Engineer: The starting design is a nanobody against methylated-DNA--protein-cysteine methyltransferase from Xanthomonadales.

Target: MLTRNMKSTPTTPEQRILAAIRAVPRGQVAGYGAIARRAGLPGRARLVARILGQNEDPGLPWHRILRSDGRIAFPPESAEFAEQCRRLRADGVEPRNGRVRMPEDEGTLDAALWAPR

Nanobody: QVQLVESGGGLVQPGGSLRLSCAASGFFFYLSDINWVRQPPGKGLEWVSAIYALDGITYYADSVEGRFTIIRDNDKKMVYLQMTSLKTEDTAVYYCARVRGDSPPSDASTIDPEGQGTQVTVSS

Modelled complex:
């Protein structure tokens, strides 16, 4: 029988990021940079993207995560773009030209992450 | 589901060139950082190169820097390894794999190849 000990179960960066993503409620969105900051990992937006890219939990609300400028990160003609739009609409969030209005504190938190296409 | 399929290997002479391909499916390719790793005959995995998603930053092992170029094509969901100035020491099975978790790209011990690999043989 295992006894849980706070010192023996530290929250990893991945666990903190997944928790921050899960905390985004239906009808709201967050940027990759904001998720990193909320996870206590400011500047780690790349890690957020990596964890989303490897996610195997079908219940993770990955569709609520956008670039800080409100753009969907997937290419516009991709199946992933279309699916994100579908899930956002089911949440009551309407993307317009692949862009969603972001919370004011998003700014350009992750702008440096996104290379020109 | 998740697949990374390597191709383009072959037999070349020292100083020759090859371009390896990695076809990806079954995951969010556009968000995924991708490695090339290799396994020389009778040896363990050795990290070769990585390309980050999104901003496209590239990294190379010292032994291949200046000779190999990693390239990402998001539209085709492909990663390539352009190899030039090949040496006999480059002989190996080459694999592409996703960079996992919070691991640095150069830590081959945390990389699990997901395909069959493609053989590169550099011999006189």
């Amino acid at each position: 029988m295992l006894t849980r000990n706070m010192k023996s179960t530290p929250t990893t960066p991945e666990q903190r990021i997944l928790a921050a993503i899960r905390a985004v409620p239906r009808g709201q969105v967050a940027g990759y940079g904001a998720i990193a900051r909320r996870a206590g990992l400011p500047g780690r937006a790349r890690l957020v993207a990596r964890i989303l890219g490897q996610n195997e939990d079908p219940g993770l609300p990955w569709h609520r995560i956008l670039r800080s400028d409100g753009r969907i990160a997937f290419p516009p003609e991709s199946a992933e773009f279309a699916e994100q739009c579908r899930r956002l609409r089911a949440d009551g969030v309407e993307p317009r030209n692949g862009r969603v209005r972001m919370p004011e504190d998003e700014g350009t938190l992750d702008a440096a992450l996104w290379a020109p296409r | 589901q998740v697949q990374l399929v390597e191709s383009g290997g072959g037999l070349v002479q020292p100083g020759g060139s090859l371009r390896l391909s990695c076809a990806a499916s079954g995951f969010f390719f556009y968000l995924s950082d991708i490695n090339w790793v290799r396994q020389p005959p009778g040896k363990g995995l050795e990290w070769v190169s990585a390309i980050y998603a999104l901003d496209g930053i590239t990294y190379y092992a010292d032994s291949v820097e200046g000779r190999f170029t990693i390239i990402r094509d998001n539209d085709k969901k492909m990663v390539y390894l352009q190899m030039t100035s090949l040496k006999t020491e480059d002989t190996a099975v080459y694999y592409c794999a996703r960079v996992r978790g919070d691991s640095p790209p150069s830590d081959a011990s945390t990389i699990d190849p997901e395909g069959q690999g493609t053989q590169v043989t550099v011999s006189s």

How does it sit?

Analyst: Binder F28, Y30 and L31 gather around target F74. Binder D33, D55, K77 and D102 form salt bridges with target R50, R46, E80 and R44, respectively, while the backbone of binder loop 99–103 hydrogen-bonds to target R50 and Q54. Numbering is sequential along each chain, not an antibody scheme. All structures and outcomes here are computed rather than measured.

Engineer: What does Y30A+I57T do?

Analyst: It is predicted to be advantageous and becomes the baseline. A30 keeps target F74 but releases A73 and P75, while T57 gains a hydrogen bond to target R46. Binder L31 and L54 now reach target Y32. Either the reduced bulk or the new hydroxyl could be responsible.

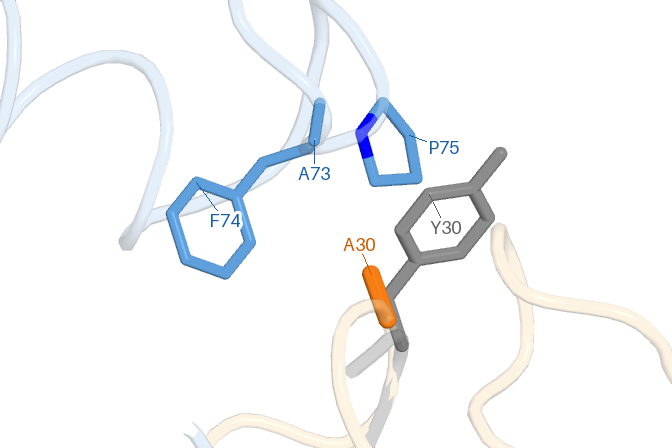
Y30A beside target A73, F74 and P75, with the old side chain gray, the new orange and the target blue. In every panel, a dashed line is a polar contact in that particular model; the discussion ignores those that don't recur across predictions.

Engineer: And F28Q+V99W?

Analyst: This mutant is predicted to be severely damaging, with no reliable placement on the target. Baseline F28 rests against target G53, W62, F74 and E80, and V99 against R50. Glutamine may be too polar for that aromatic patch, or tryptophan too bulky for the loop.

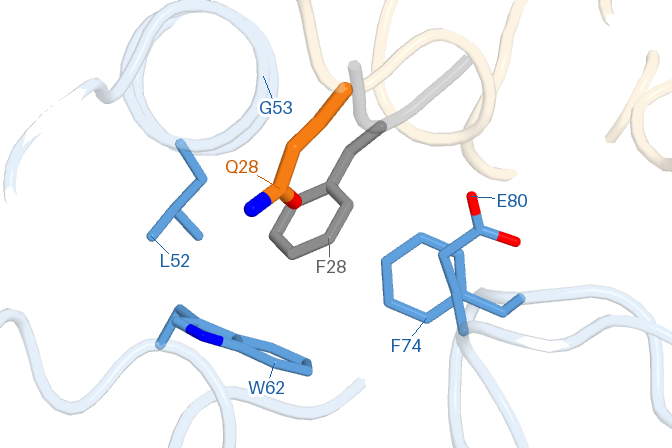
F28Q with target G53, W62, F74 and E80.

Engineer: What about L31H+D55Q+T57Q+Y59V?

Analyst: Together they are predicted to be very damaging, and the binding geometry is uncertain. Histidine adds polarity where leucine meets target Y32, A49 and F74. The other substitutions replace salt-bridge and hydrogen-bond partners of target R46, so either region could suffer.

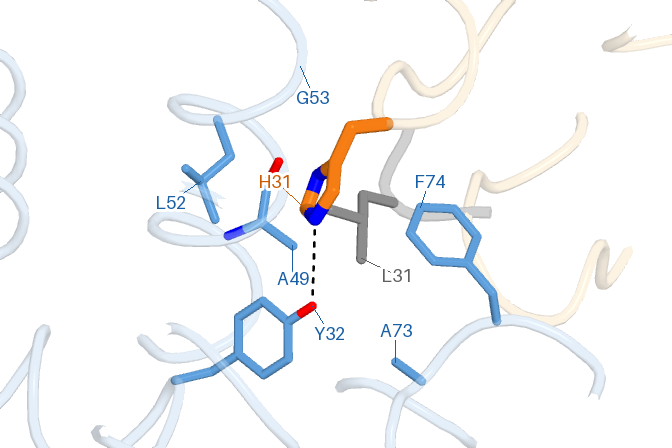
L31H near target Y32, A49 and F74.

Engineer: How does A30Y+R100G fare?

Analyst: It is predicted to be strongly damaging. Tyrosine spreads from target F74 to P75, S78 and E80, but binder L31 and L54 lose target Y32. Glycine gives up most of the packing against target Q54 and may loosen the loop.

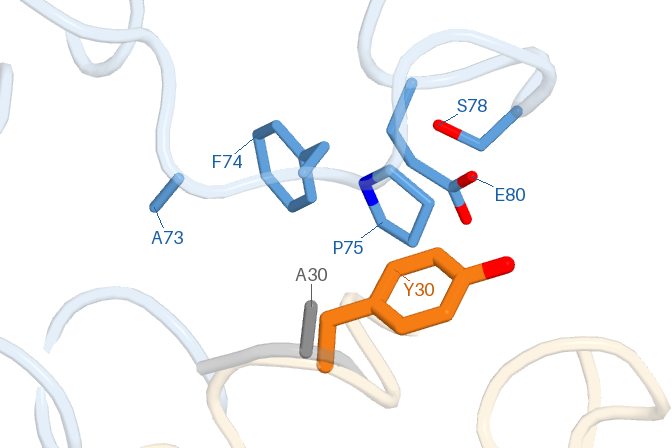
A30Y alongside target F74, P75, S78 and E80.

Engineer: What happens with L54Q+D102F?

Analyst: That pair is predicted to be damaging. Glutamine only grazes target Y32 and A49, where leucine packs. Phenylalanine lies against target P13 and L47 but forfeits the R44 salt bridge. Either loss might outweigh the added nonpolar contact.

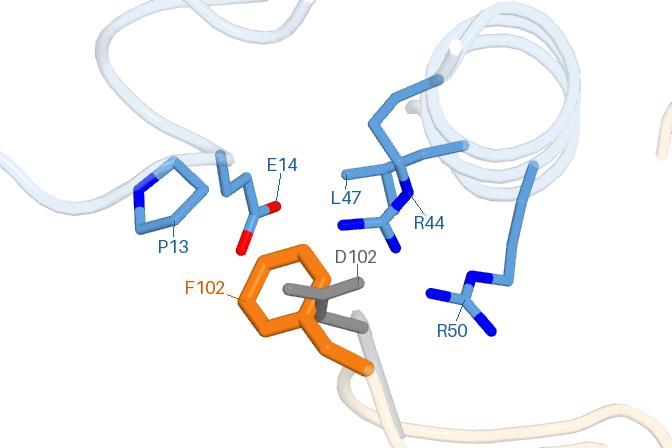
D102F among target P13, R44 and L47.

Engineer: And L31F+Y52R+R100G+D102E?

Analyst: The combination is predicted to be highly damaging, and no dependable complex emerges. Arginine replaces a tyrosine lying against target R46, possibly bringing repulsion, and phenylalanine may crowd leucine's space by target Y32 and F74. The loop substitutions could also disturb contacts with target Q54 and R44.

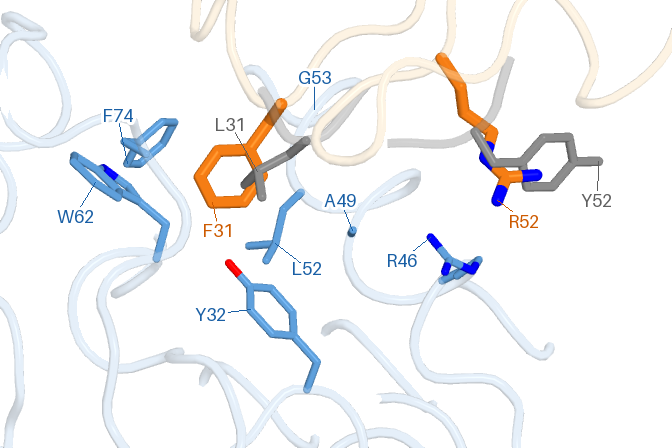
L31F+Y52R with target Y32, R46, A49 and F74.

Engineer: What of L31D+D33Y?

Analyst: It is predicted to be severely damaging, leaving the nanobody's position unresolved. Aspartate puts charge into leucine's largely nonpolar site, while tyrosine removes the charge that pairs with target R50. Both look like chemical mismatches.

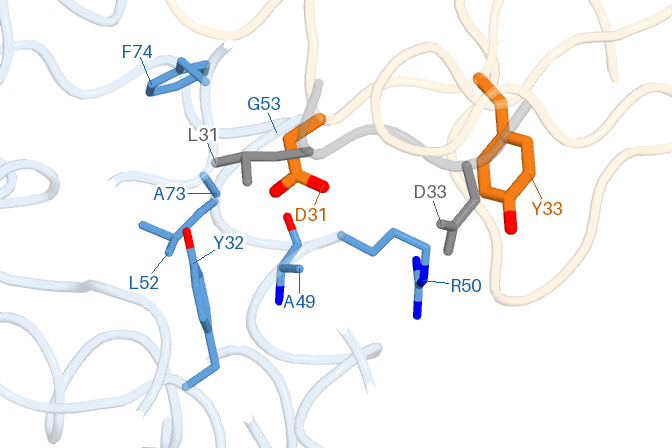
L31D+D33Y near target Y32, R50 and F74.

Engineer: How about A30Y+S32A+T57I+R100F?

Analyst: This set is predicted to be very damaging. Y30 again reaches target S78 and E80 as the packing against target Y32 disappears. I57 cannot keep threonine's hydrogen bond to target R46, and A32 loses a faint contact with G53. F100 still meets target Q54.

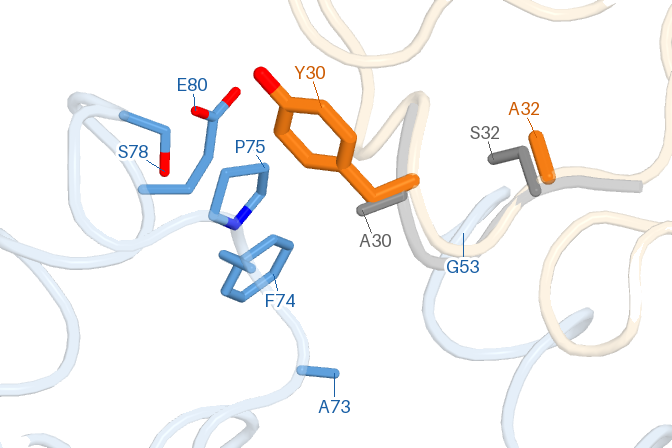
A30Y+S32A beside target G53, F74, P75 and E80.

Engineer: And A30Y+Y52F?

Analyst: The mutant is predicted to be damaging. F52 preserves ring packing against target R46, but binder L31 and L54 lose target Y32, as in every mutant restoring Y30. That suggests the large ring at 30 shifts the nanobody unfavorably, though it is never changed alone.

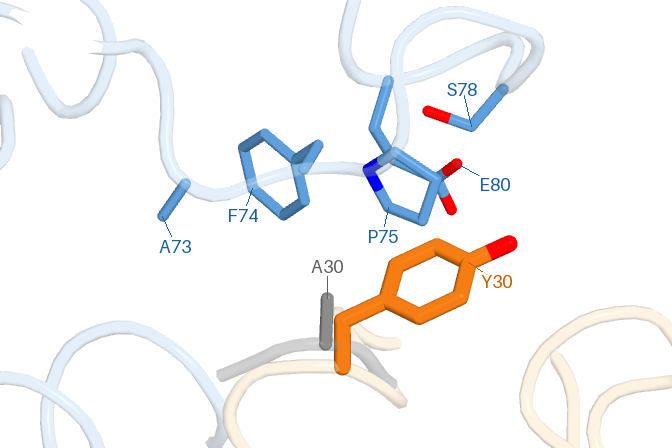
A30Y with target F74, P75, S78 and E80.

Engineer: What does F28Y+R100Y do?

Analyst: It is predicted to be strongly damaging, without a trustworthy arrangement of the chains. The added hydroxyl at 28 may fit poorly by target W62 and F74, or the ring at 100 may disturb the loop beside target Q54.

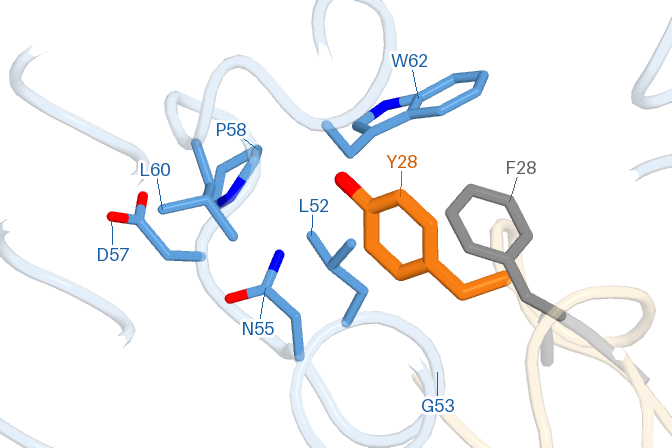
F28Y near target L52, G53 and W62.

Engineer: How does Y52E+R100H compare?

Analyst: It is predicted to be tolerated, about level with the baseline, which stays. Binder E52 and D33 gain salt bridges to target R46 while D55 loses its own, so the charge pairing may simply be redistributed. Histidine only brushes target R50 and Q54.

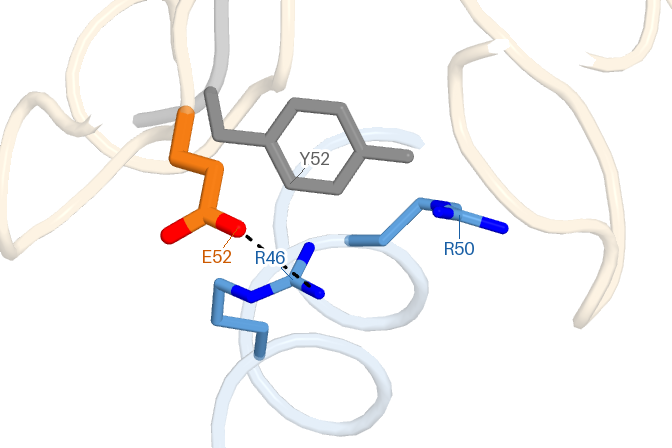
Y52E beside target R46 and R50.

Engineer: And R100K+D102T?

Analyst: This pair is predicted to be advantageous and joins the baseline. Threonine keeps target L47 without the R44 salt bridge, and lysine only skims R50 and Q54. Those local changes don't explain the gain, but new packing elsewhere might: binder F28 against target L52, L31 against G53, and D33 against R50.

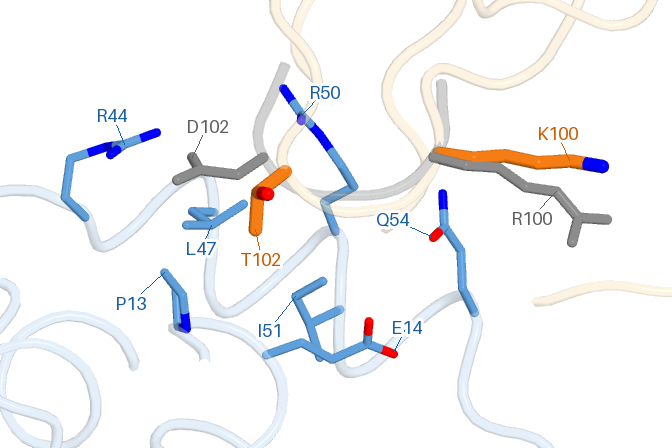
R100K+D102T with target R44, L47, R50 and Q54.

Engineer: What about F28M+A53G+P105I+A108V?

Analyst: The set is predicted to be advantageous, and all of it carries forward. Flexible, nonpolar methionine retains target G53, W62 and F74 while releasing L52 and E80. I105 lightly touches target R50, and binder G53 and V108 make no lasting contact. Methionine may fit more comfortably, but the contacts don't single out a cause.

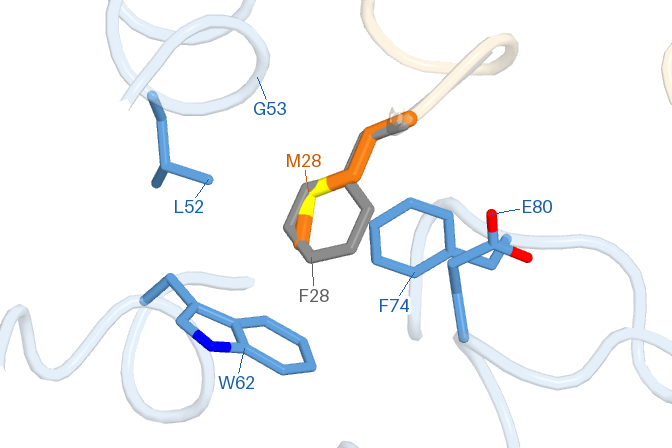
F28M among target G53, W62 and F74.

Engineer: How does M28Q+V99Q+K100A+T102D fare?

Analyst: It is predicted to be highly damaging, with no convincing docked structure. Glutamines replace nonpolar side chains lying against target W62, F74 and R50, plausibly weakening that packing. Alanine shortens a lightly engaged lysine, and aspartate returns charge where threonine now meets target E14 and L47.

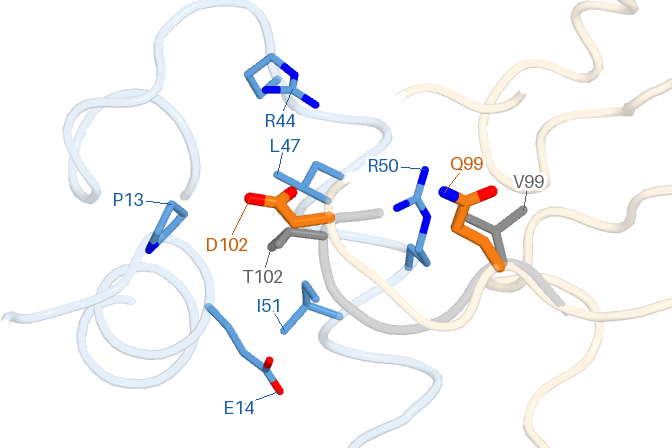
V99Q+T102D laid onto the earlier design's pose, with target E14, L47 and R50.

Engineer: And M28Y+Y52W+L54D+S103W?

Analyst: This mutant is predicted to be severely damaging, and its orientation is unclear. Aspartate puts charge where leucine nestles against target Y32, A45, R46 and A49. The larger aromatics may crowd the surfaces around target W62, R46 and R50.

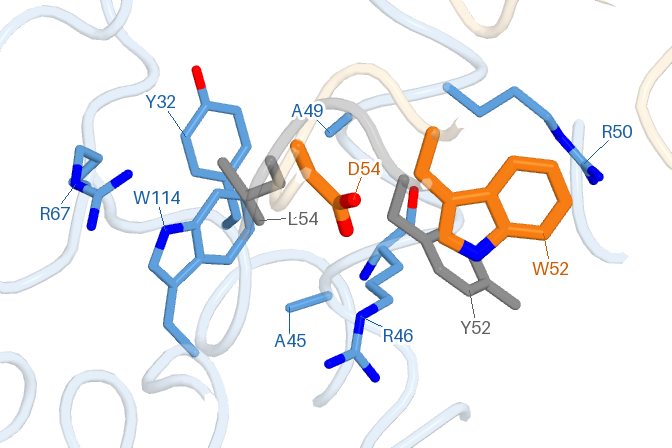
Y52W+L54D near target Y32, A45, R46 and A49.

Engineer: Which design is best overall?

Analyst: The one carrying F28M+Y30A+A53G+I57T+R100K+D102T+P105I+A108V. It is predicted to be far better than the start, with a confidently modelled interface.

Its sequence: QVQLVESGGGLVQPGGSLRLSCAASGFMFALSDINWVRQPPGKGLEWVSAIYGLDGTTYYADSVEGRFTIIRDNDKKMVYLQMTSLKTEDTAVYYCARVKGTSPISDVSTIDPEGQGTQVTVSS

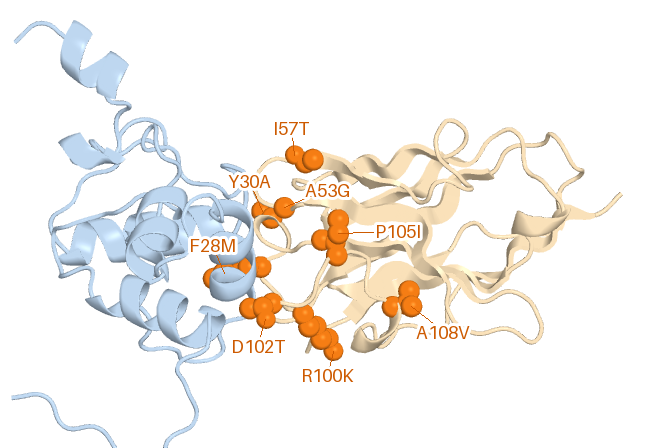
The whole final complex, with the target pale blue, the binder pale orange and side chains that differ from the start as orange spheres.

Engineer: What does this target want from a binder?

Analyst: The predictions favor moderately sized nonpolar side chains: binder M28 against target W62 and F74, L31 and L54 against Y32 and A49, and V99 against R50, with a small alanine at binder position 30. They also favor acidic partners for target R46 and R50, here binder D55 and D33. The best design keeps binder K77 paired with target E80, neutral T102 beside target L47, and backbone hydrogen bonds from binder 99, 101 and 103 to the target's R50–Q54 stretch.

They disfavor mutants with polar or charged replacements at binder 28, 31 or 54, tyrosine at 30, or glycine, phenylalanine or tyrosine at 100. Because the substitutions always come in groups, each single-position preference remains an inference.